The target is an immunity protein 63 domain-containing protein from Mycobacteriaceae, possibly a single domain of it. Its binding site combines a helical surface, the edge of a neighboring strand and nearby loops.

Target sequence: MKTLLEFIVRYVQVLYLNPAYRFTDSRTRGLADIDASVSISSDQLRWEIANDRGQIGITVAPLRYANDENWFWLSLIRQYLDGGSDTEQGSSLDLAEWLTQNLVRVEALFADEATAPDVCAKLVALRRSNSYKNWGWPKPGPDDIDP

Starting design, a 94-residue minibinder: GIKKTEVLIYLNEDGELVIEIQTFYEKDNDEDLKKARLEAMQQMLATYTAIEDKGALDKVDAHLTMDTDHKKKKLTVSMVITSDEGFDLDEVLN

Folding the sequences together gives this model.
């Protein structure tokens, strides 16, 4: 938890200084310094910032469209918005800096009820495409890539 | 503006020591409320660090919340810490 809180205090001000966001949950287990998470949420988005055995990760889930698939690594969001490969998206520090500059763009992805389900489907498809490219499975469905 | 801290200490149904720390901020404007959110984050880090330095930490759970009432310009910060090991409260609350 200490290392995670140091990261959040220093690099994730864009969330906790924004009055639309509140801390909604936190967890520690085992070695609490290297295995902890914090949730920071608006009415629309749930962010999870976690230290998983020394690696800090950032995920986002759109609360209105929450399910087992509609939670996304920030690196995937950056890839969707800015292009590039999954390996070019940078460290947790690079992603936190990117989020500081791009929070409004990320919020906009999920803001419109008419388009947000399609954005989620496209993000799921991009994640599947990245997995297939790296591992050769799961095989993409017809909707994930054009034949 | 106003800052008030309340501390509750008890044993839960599982016999674990629970420390509930609630800090209440009341401010006059949005800029001072934003500064209070920054102070709250720094205090959570300082408090957690003090607990980590004083106890065996494999069994320490922490639940952190920070809620804003925009109409009343009030910020409520809660830290609920659960441990089966003792703490030095003076160092936690300093």

Binder helix 1 lies along target residues including K2, L5, V9, Y16 and L17, while binder strand 3 runs beside the target strand from R22 to T28. All structures and binding outcomes here are computed predictions, not measurements. Each mutant is made from, and compared with, the working design, meaning the best design so far.

## Mutant 1

What happens with R37K in binder helix 1 and M66F in strand 3?

Result: Predicted affinity falls, and the starting design stays. R37 hydrogen-bonds to the backbone of target Y16 and Y21, while M66 lies against target F23. The mutant has no reliable placement on the target. Lysine may fail to reproduce arginine's spread of hydrogen bonds, or phenylalanine may crowd the strand.

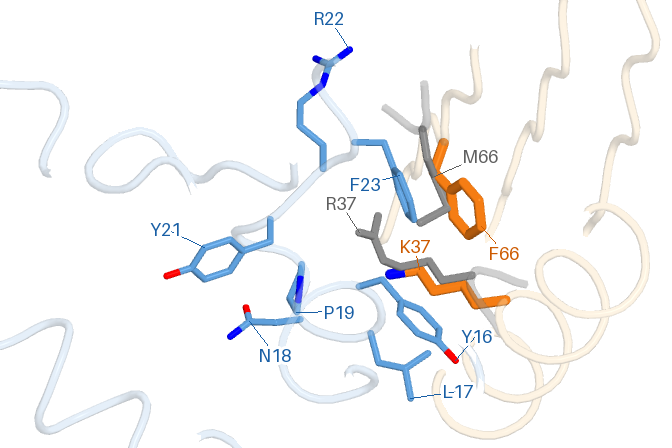
R37K and M66F near target Y16, Y21 and F23, with old side chains in gray, new ones in orange and target residues in blue. Dashes in these pictures mark polar contacts in a single prediction; a bond that most other predictions lack is treated as absent in the text.

## Mutant 2

How does the binder respond to Y48G in helix 1 and V60A in the loop before strand 3?

Result: The predicted effect is strongly negative. Y48 covers target M1, K2 and L5, and V60 hydrogen-bonds through its backbone to target T28. The new contacts are uncertain, but glycine removes the entire ring and tends to destabilize helices, making it the likelier cause.

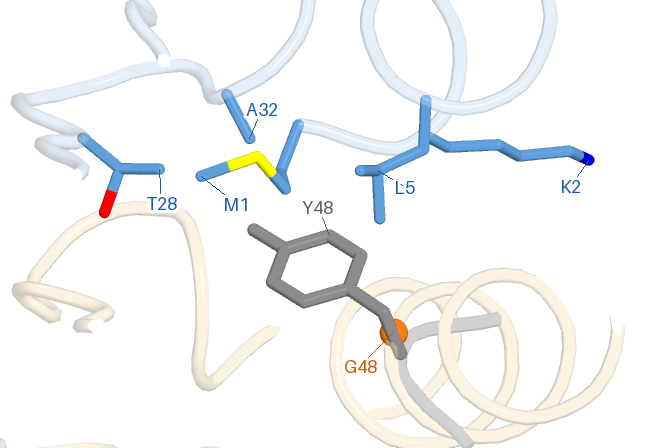
Y48G with target M1, K2, L5, T28 and A32.

## Mutant 3

What follows from T49Q in helix 1 and L64H in strand 3?

Result: The modelled interaction gets much weaker. T49 originally touches target K2, and L64 rests on target L5 and S26. No dependable complex emerges for the mutant. A polar histidine may fit poorly where leucine meets nonpolar surface, though neither substitution is tested alone.

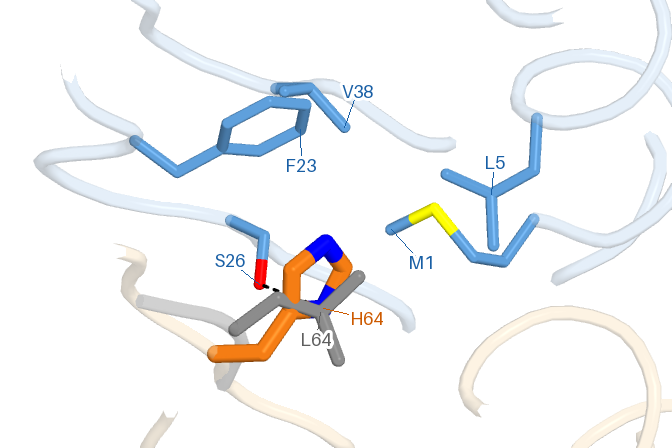
L64H among target L5, F23, S26 and V38.

## Mutant 4

What do L45K and Y48Q, both in helix 1, do together?

Result: Predicted affinity falls steeply. L45 lies against target L5, E6 and V9, next to the patch covered by Y48. With both side chains made polar, the binding arrangement becomes uncertain, suggesting that this face of the helix needs hydrophobic bulk.

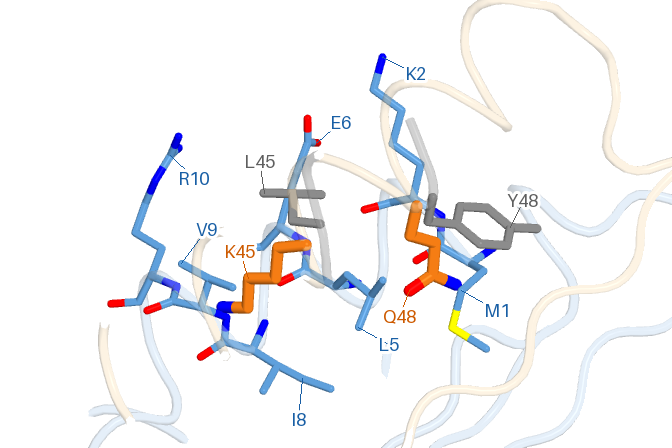
L45K and Y48Q, overlaid on the earlier pose, near target M1, K2, L5 and V9.

## Mutant 5

How does M41K in helix 1 fare alongside T65I in strand 3?

Result: The calculation strongly disfavors the pair. M41 sits among target V9, Y16 and F23, whereas T65 only grazes target F23. The mutant cannot be placed with confidence. Burying lysine's charge in that nonpolar cluster is a plausible cause.

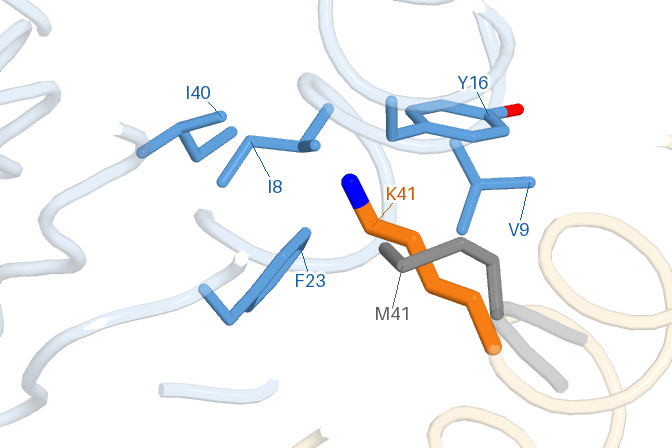
M41K, overlaid on the earlier pose, among target V9, Y16 and F23.

## Mutant 6

What is the effect of E52D in helix 1 with M66Q in strand 3?

Result: Predicted affinity rises, and this mutant becomes the working design. Like methionine, Q66 contacts target F23 and hydrogen-bonds to its backbone, but it now uses its side chain for that bond and also reaches target R22. The shorter D52 largely withdraws from target K2, which forms a salt bridge with binder D53.

Elsewhere, binder L64 shifts its packing from target L5 and S26 to F23, and binder L38 loses its packing against target Y16. The new polar contacts may explain the gain, but the credit cannot be divided between the substitutions.

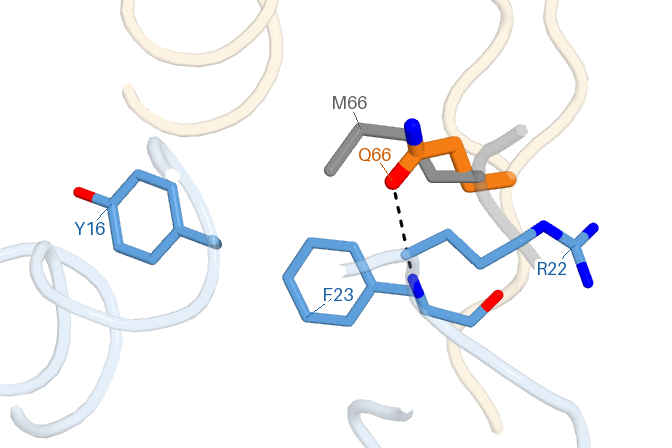
M66Q beside target Y16, R22 and F23.

## Mutant 7

What happens when two binder leucines change, L45R in helix 1 and L64T in strand 3?

Result: The modelled interaction weakens greatly. In the working design, L45 contacts target L5, E6 and V9, and L64 contacts target F23 and V38. The mutant's position is unresolved. Adding charge at one hydrophobic contact while shrinking another probably undermines the packing.

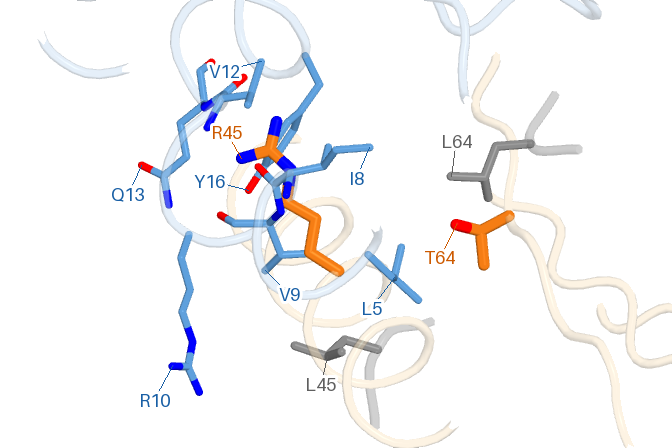
L45R and L64T, overlaid on the earlier pose, near target L5, V9 and Y16.

## Mutant 8

How do Q42W and T49Q in helix 1 affect the prediction?

Result: Predicted affinity is essentially unchanged, and neither substitution is kept. Q42 only brushes target V9, while W42 rests against target V9 and R10, so more contact need not bring a benefit. Q49 touches target K2 as threonine does. Its tolerance here points toward L64H as the problem in mutant 3.

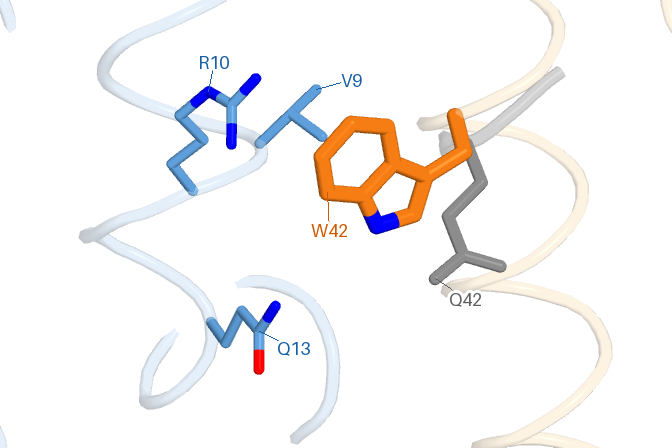
Q42W beside target V9, R10 and Q13.

## Mutant 9

What comes of the reversion Q66M in strand 3, paired with M79L in strand 4?

Result: The predicted effect is neutral, so the working design keeps Q66 and M79. M66 still meets target F23 but lacks glutamine's hydrogen bond and its contact with target R22. L79 gives up methionine's contacts with target M1 and L5. These contacts appear dispensable, which cautions against crediting mutant 6 to Q66 alone.

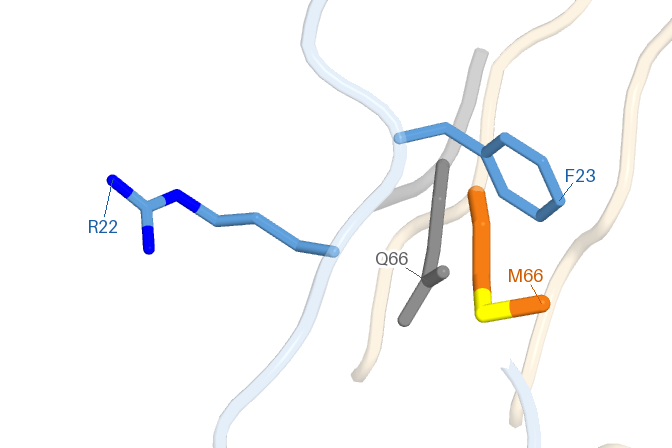
Q66M beside target R22 and F23.

## Mutant 10

How does the binder fare with K34N and L45R in helix 1?

Result: Predicted affinity drops sharply. K34 normally leans on target L17, and L45 on target L5, E6 and V9. The mutant yields no trustworthy arrangement. Every mutant with a positive charge at binder position 45 fares similarly, suggesting that the nonpolar surroundings outweigh any attraction to target E6.

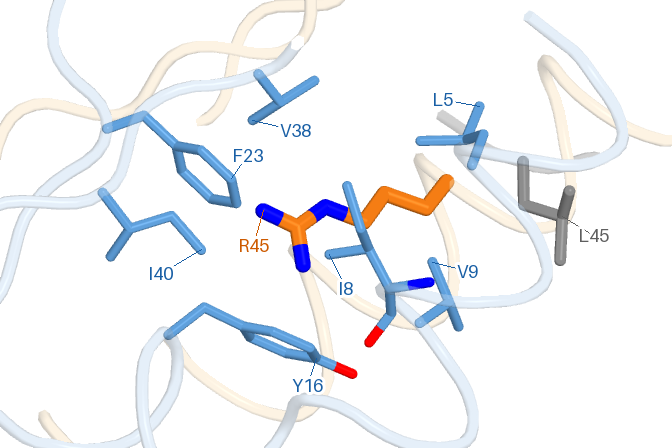
L45R, overlaid on the earlier pose, near target L5, I8, V9 and F23.

## Mutant 11

What do L33E and D53N, toward opposite ends of helix 1, produce?

Result: The predicted effect is strongly positive, and both substitutions enter the working design. L33 has no consistent target contact, and E33 only grazes target P19. N53 loses aspartate's salt bridge to target K2 and hardly touches it, while binder D52 forms that bridge in the new complex.

These contacts do not explain so large a gain. Glutamate may suit an exposed position better than leucine, or removing one of two adjacent negative charges may settle the helix.

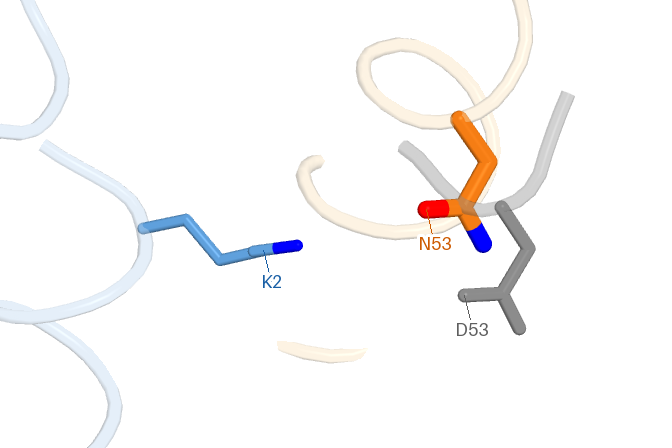
D53N beside target K2.

## Mutant 12

What happens with D58P in the loop before strand 3 and H63K within that strand?

Result: This mutant is heavily disfavored by the calculation. D58 shares a backbone hydrogen bond with target A32, and H63 hydrogen-bonds to the backbone of target S26. The mutant's contacts cannot be assigned reliably. The loop may depend on a shape that aspartate supports and rigid proline does not, although H63K could also contribute.

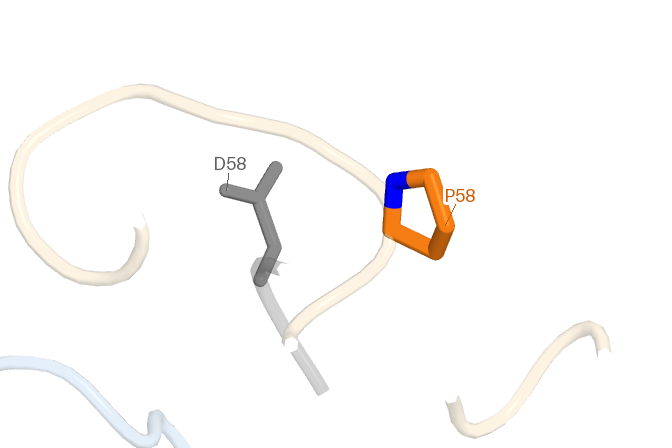
D58P, overlaid on the earlier pose, with no target residue close enough to draw.

## Mutant 13

What if H63K is instead paired with D61N, also in strand 3?

Result: The modelled interaction holds about steady, and the working design stays. N61 retains a hydrogen bond to target T28, though the one from the binder backbone disappears. K63 trades the bond to target S26 for a salt bridge with target D25. Lysine seems acceptable here, implicating D58P in mutant 12.

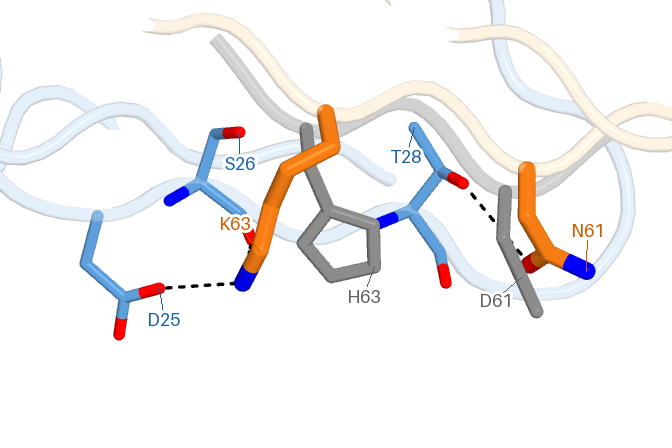
H63K and D61N beside target D25, S26 and T28.

## Mutant 14

How do two new leucines in helix 1, R37L and Y48L, perform?

Result: Predicted affinity falls a long way. L37 touches target Y16 and L17 but cannot make arginine's hydrogen bonds to the backbone of target Y16, N18 and Y21. L48 scarcely reaches target L5, whereas tyrosine spans target M1, K2 and L5. Binder D30, D58 and K59 also lose their contacts with target P19, A32 and L31, respectively. Hydrophobicity alone apparently cannot replace what the original pair supplies.

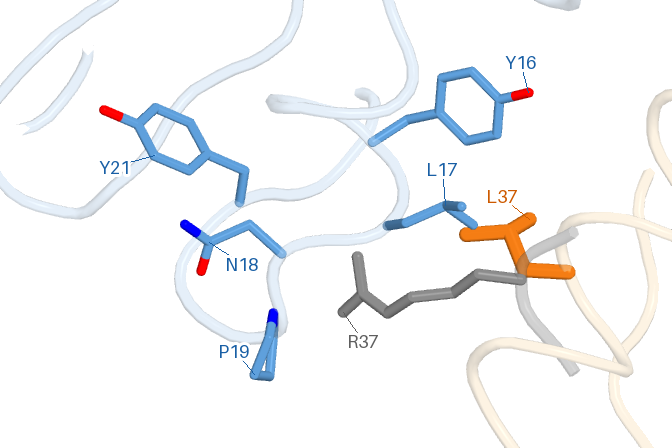
R37L near target Y16, L17, N18, P19 and Y21.

## Mutant 15

What is the effect of L38K in helix 1 with H63K in strand 3?

Result: The calculation shows no clear preference, and neither substitution is carried forward. L38 only skims target Q13, Y16 and L17, and K38 settles against L17. K63 keeps the hydrogen bond to target S26, while binder L64 gains contact with target V38. Position 38 probably tolerates charge because it lies at the rim of the interface.

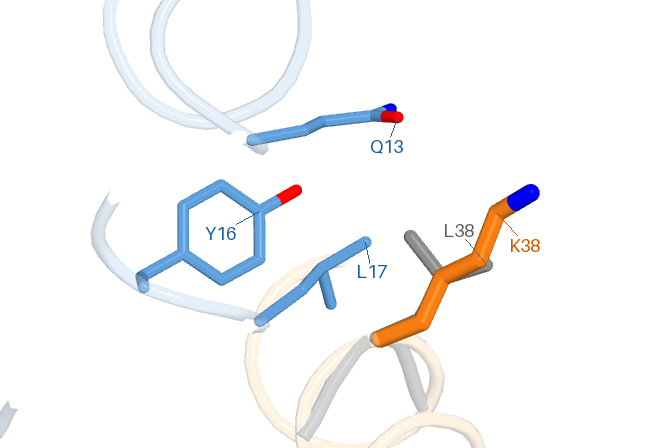
L38K beside target Q13, Y16 and L17.

## Mutant 16

What follows from K34W and M41V in helix 1?

Result: The predicted effect is negative. W34 contacts target L17 as lysine does. V41 keeps methionine's contacts with target Y16 and F23 but no longer reaches V9, and binder D30 loses target P19. New contacts from strand 3 to target D25 and V38 do not compensate. Short, branched valine may underfill the cluster, though W34 could share the blame.

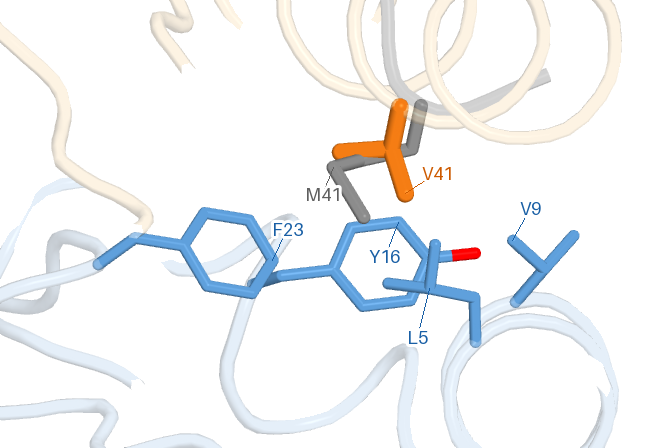
M41V among target L5, V9, Y16 and F23.

## Mutant 17

How does D58L in the loop combine with Q66M in strand 3?

Result: The modelled interaction becomes far weaker. D58 pairs with the backbone of target A32, and Q66 contacts target R22 and F23, but the mutant has no well-defined placement. Since Q66M is tolerated in mutant 9, D58L is the stronger suspect. Leucine can make the same backbone bonds, so aspartate's side chain may help shape the loop.

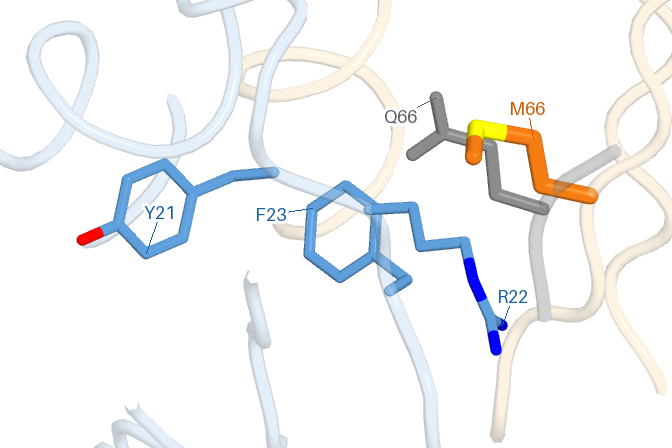
Q66M, overlaid on the earlier pose, near target Y21, R22 and F23.

## The final design

Mutant 11 is the best overall. It carries L33E, E52D, D53N and M66Q, and the calculation strongly favors it over the start, with a confidently modelled interface.

Final sequence: GIKKTEVLIYLNEDGELVIEIQTFYEKDNDEDEKKARLEAMQQMLATYTAIDNKGALDKVDAHLTQDTDHKKKKLTVSMVITSDEGFDLDEVLN

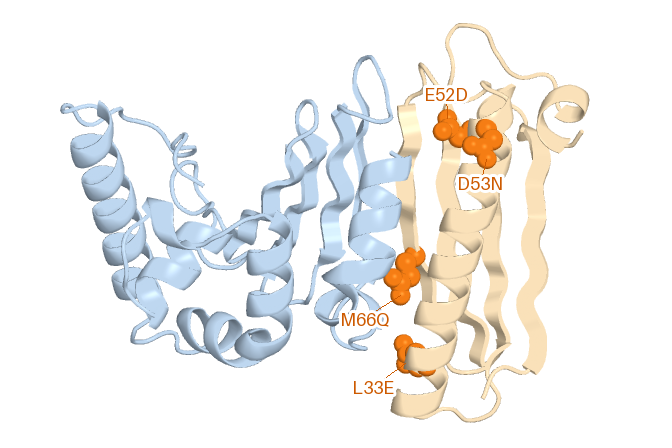
The whole final complex, with the target in pale blue, the binder in pale orange and side chains that differ from the start as orange spheres.

## What this target wants

The predictions favor a binder helix with a substantial hydrophobic face: long, flexible M41 among target V9, Y16 and F23, nonpolar L45 against target L5 and V9, and aromatic Y48 over target M1, K2 and L5. Beside that face, R37 supplies hydrogen bonds to the target backbone. Because substitutions come in pairs, these individual roles are inferences.

Along the target strand, the favored design makes backbone hydrogen bonds to target S26 and T28 and sets hydrophobic L64 against target F23. It keeps D58 in the preceding loop, has polar residues at 33 and 66, and places acidic D52 beside neutral N53 near target K2.

Binder positions 38, 42, 49, 61, 63, 66 and 79 each accept an alternative in at least one pairing, without a clear predicted gain. The calculations argue against a positive charge at 41 or 45, a polar residue at 64, a smaller side chain at 41 or 48, and replacing R37 or D58.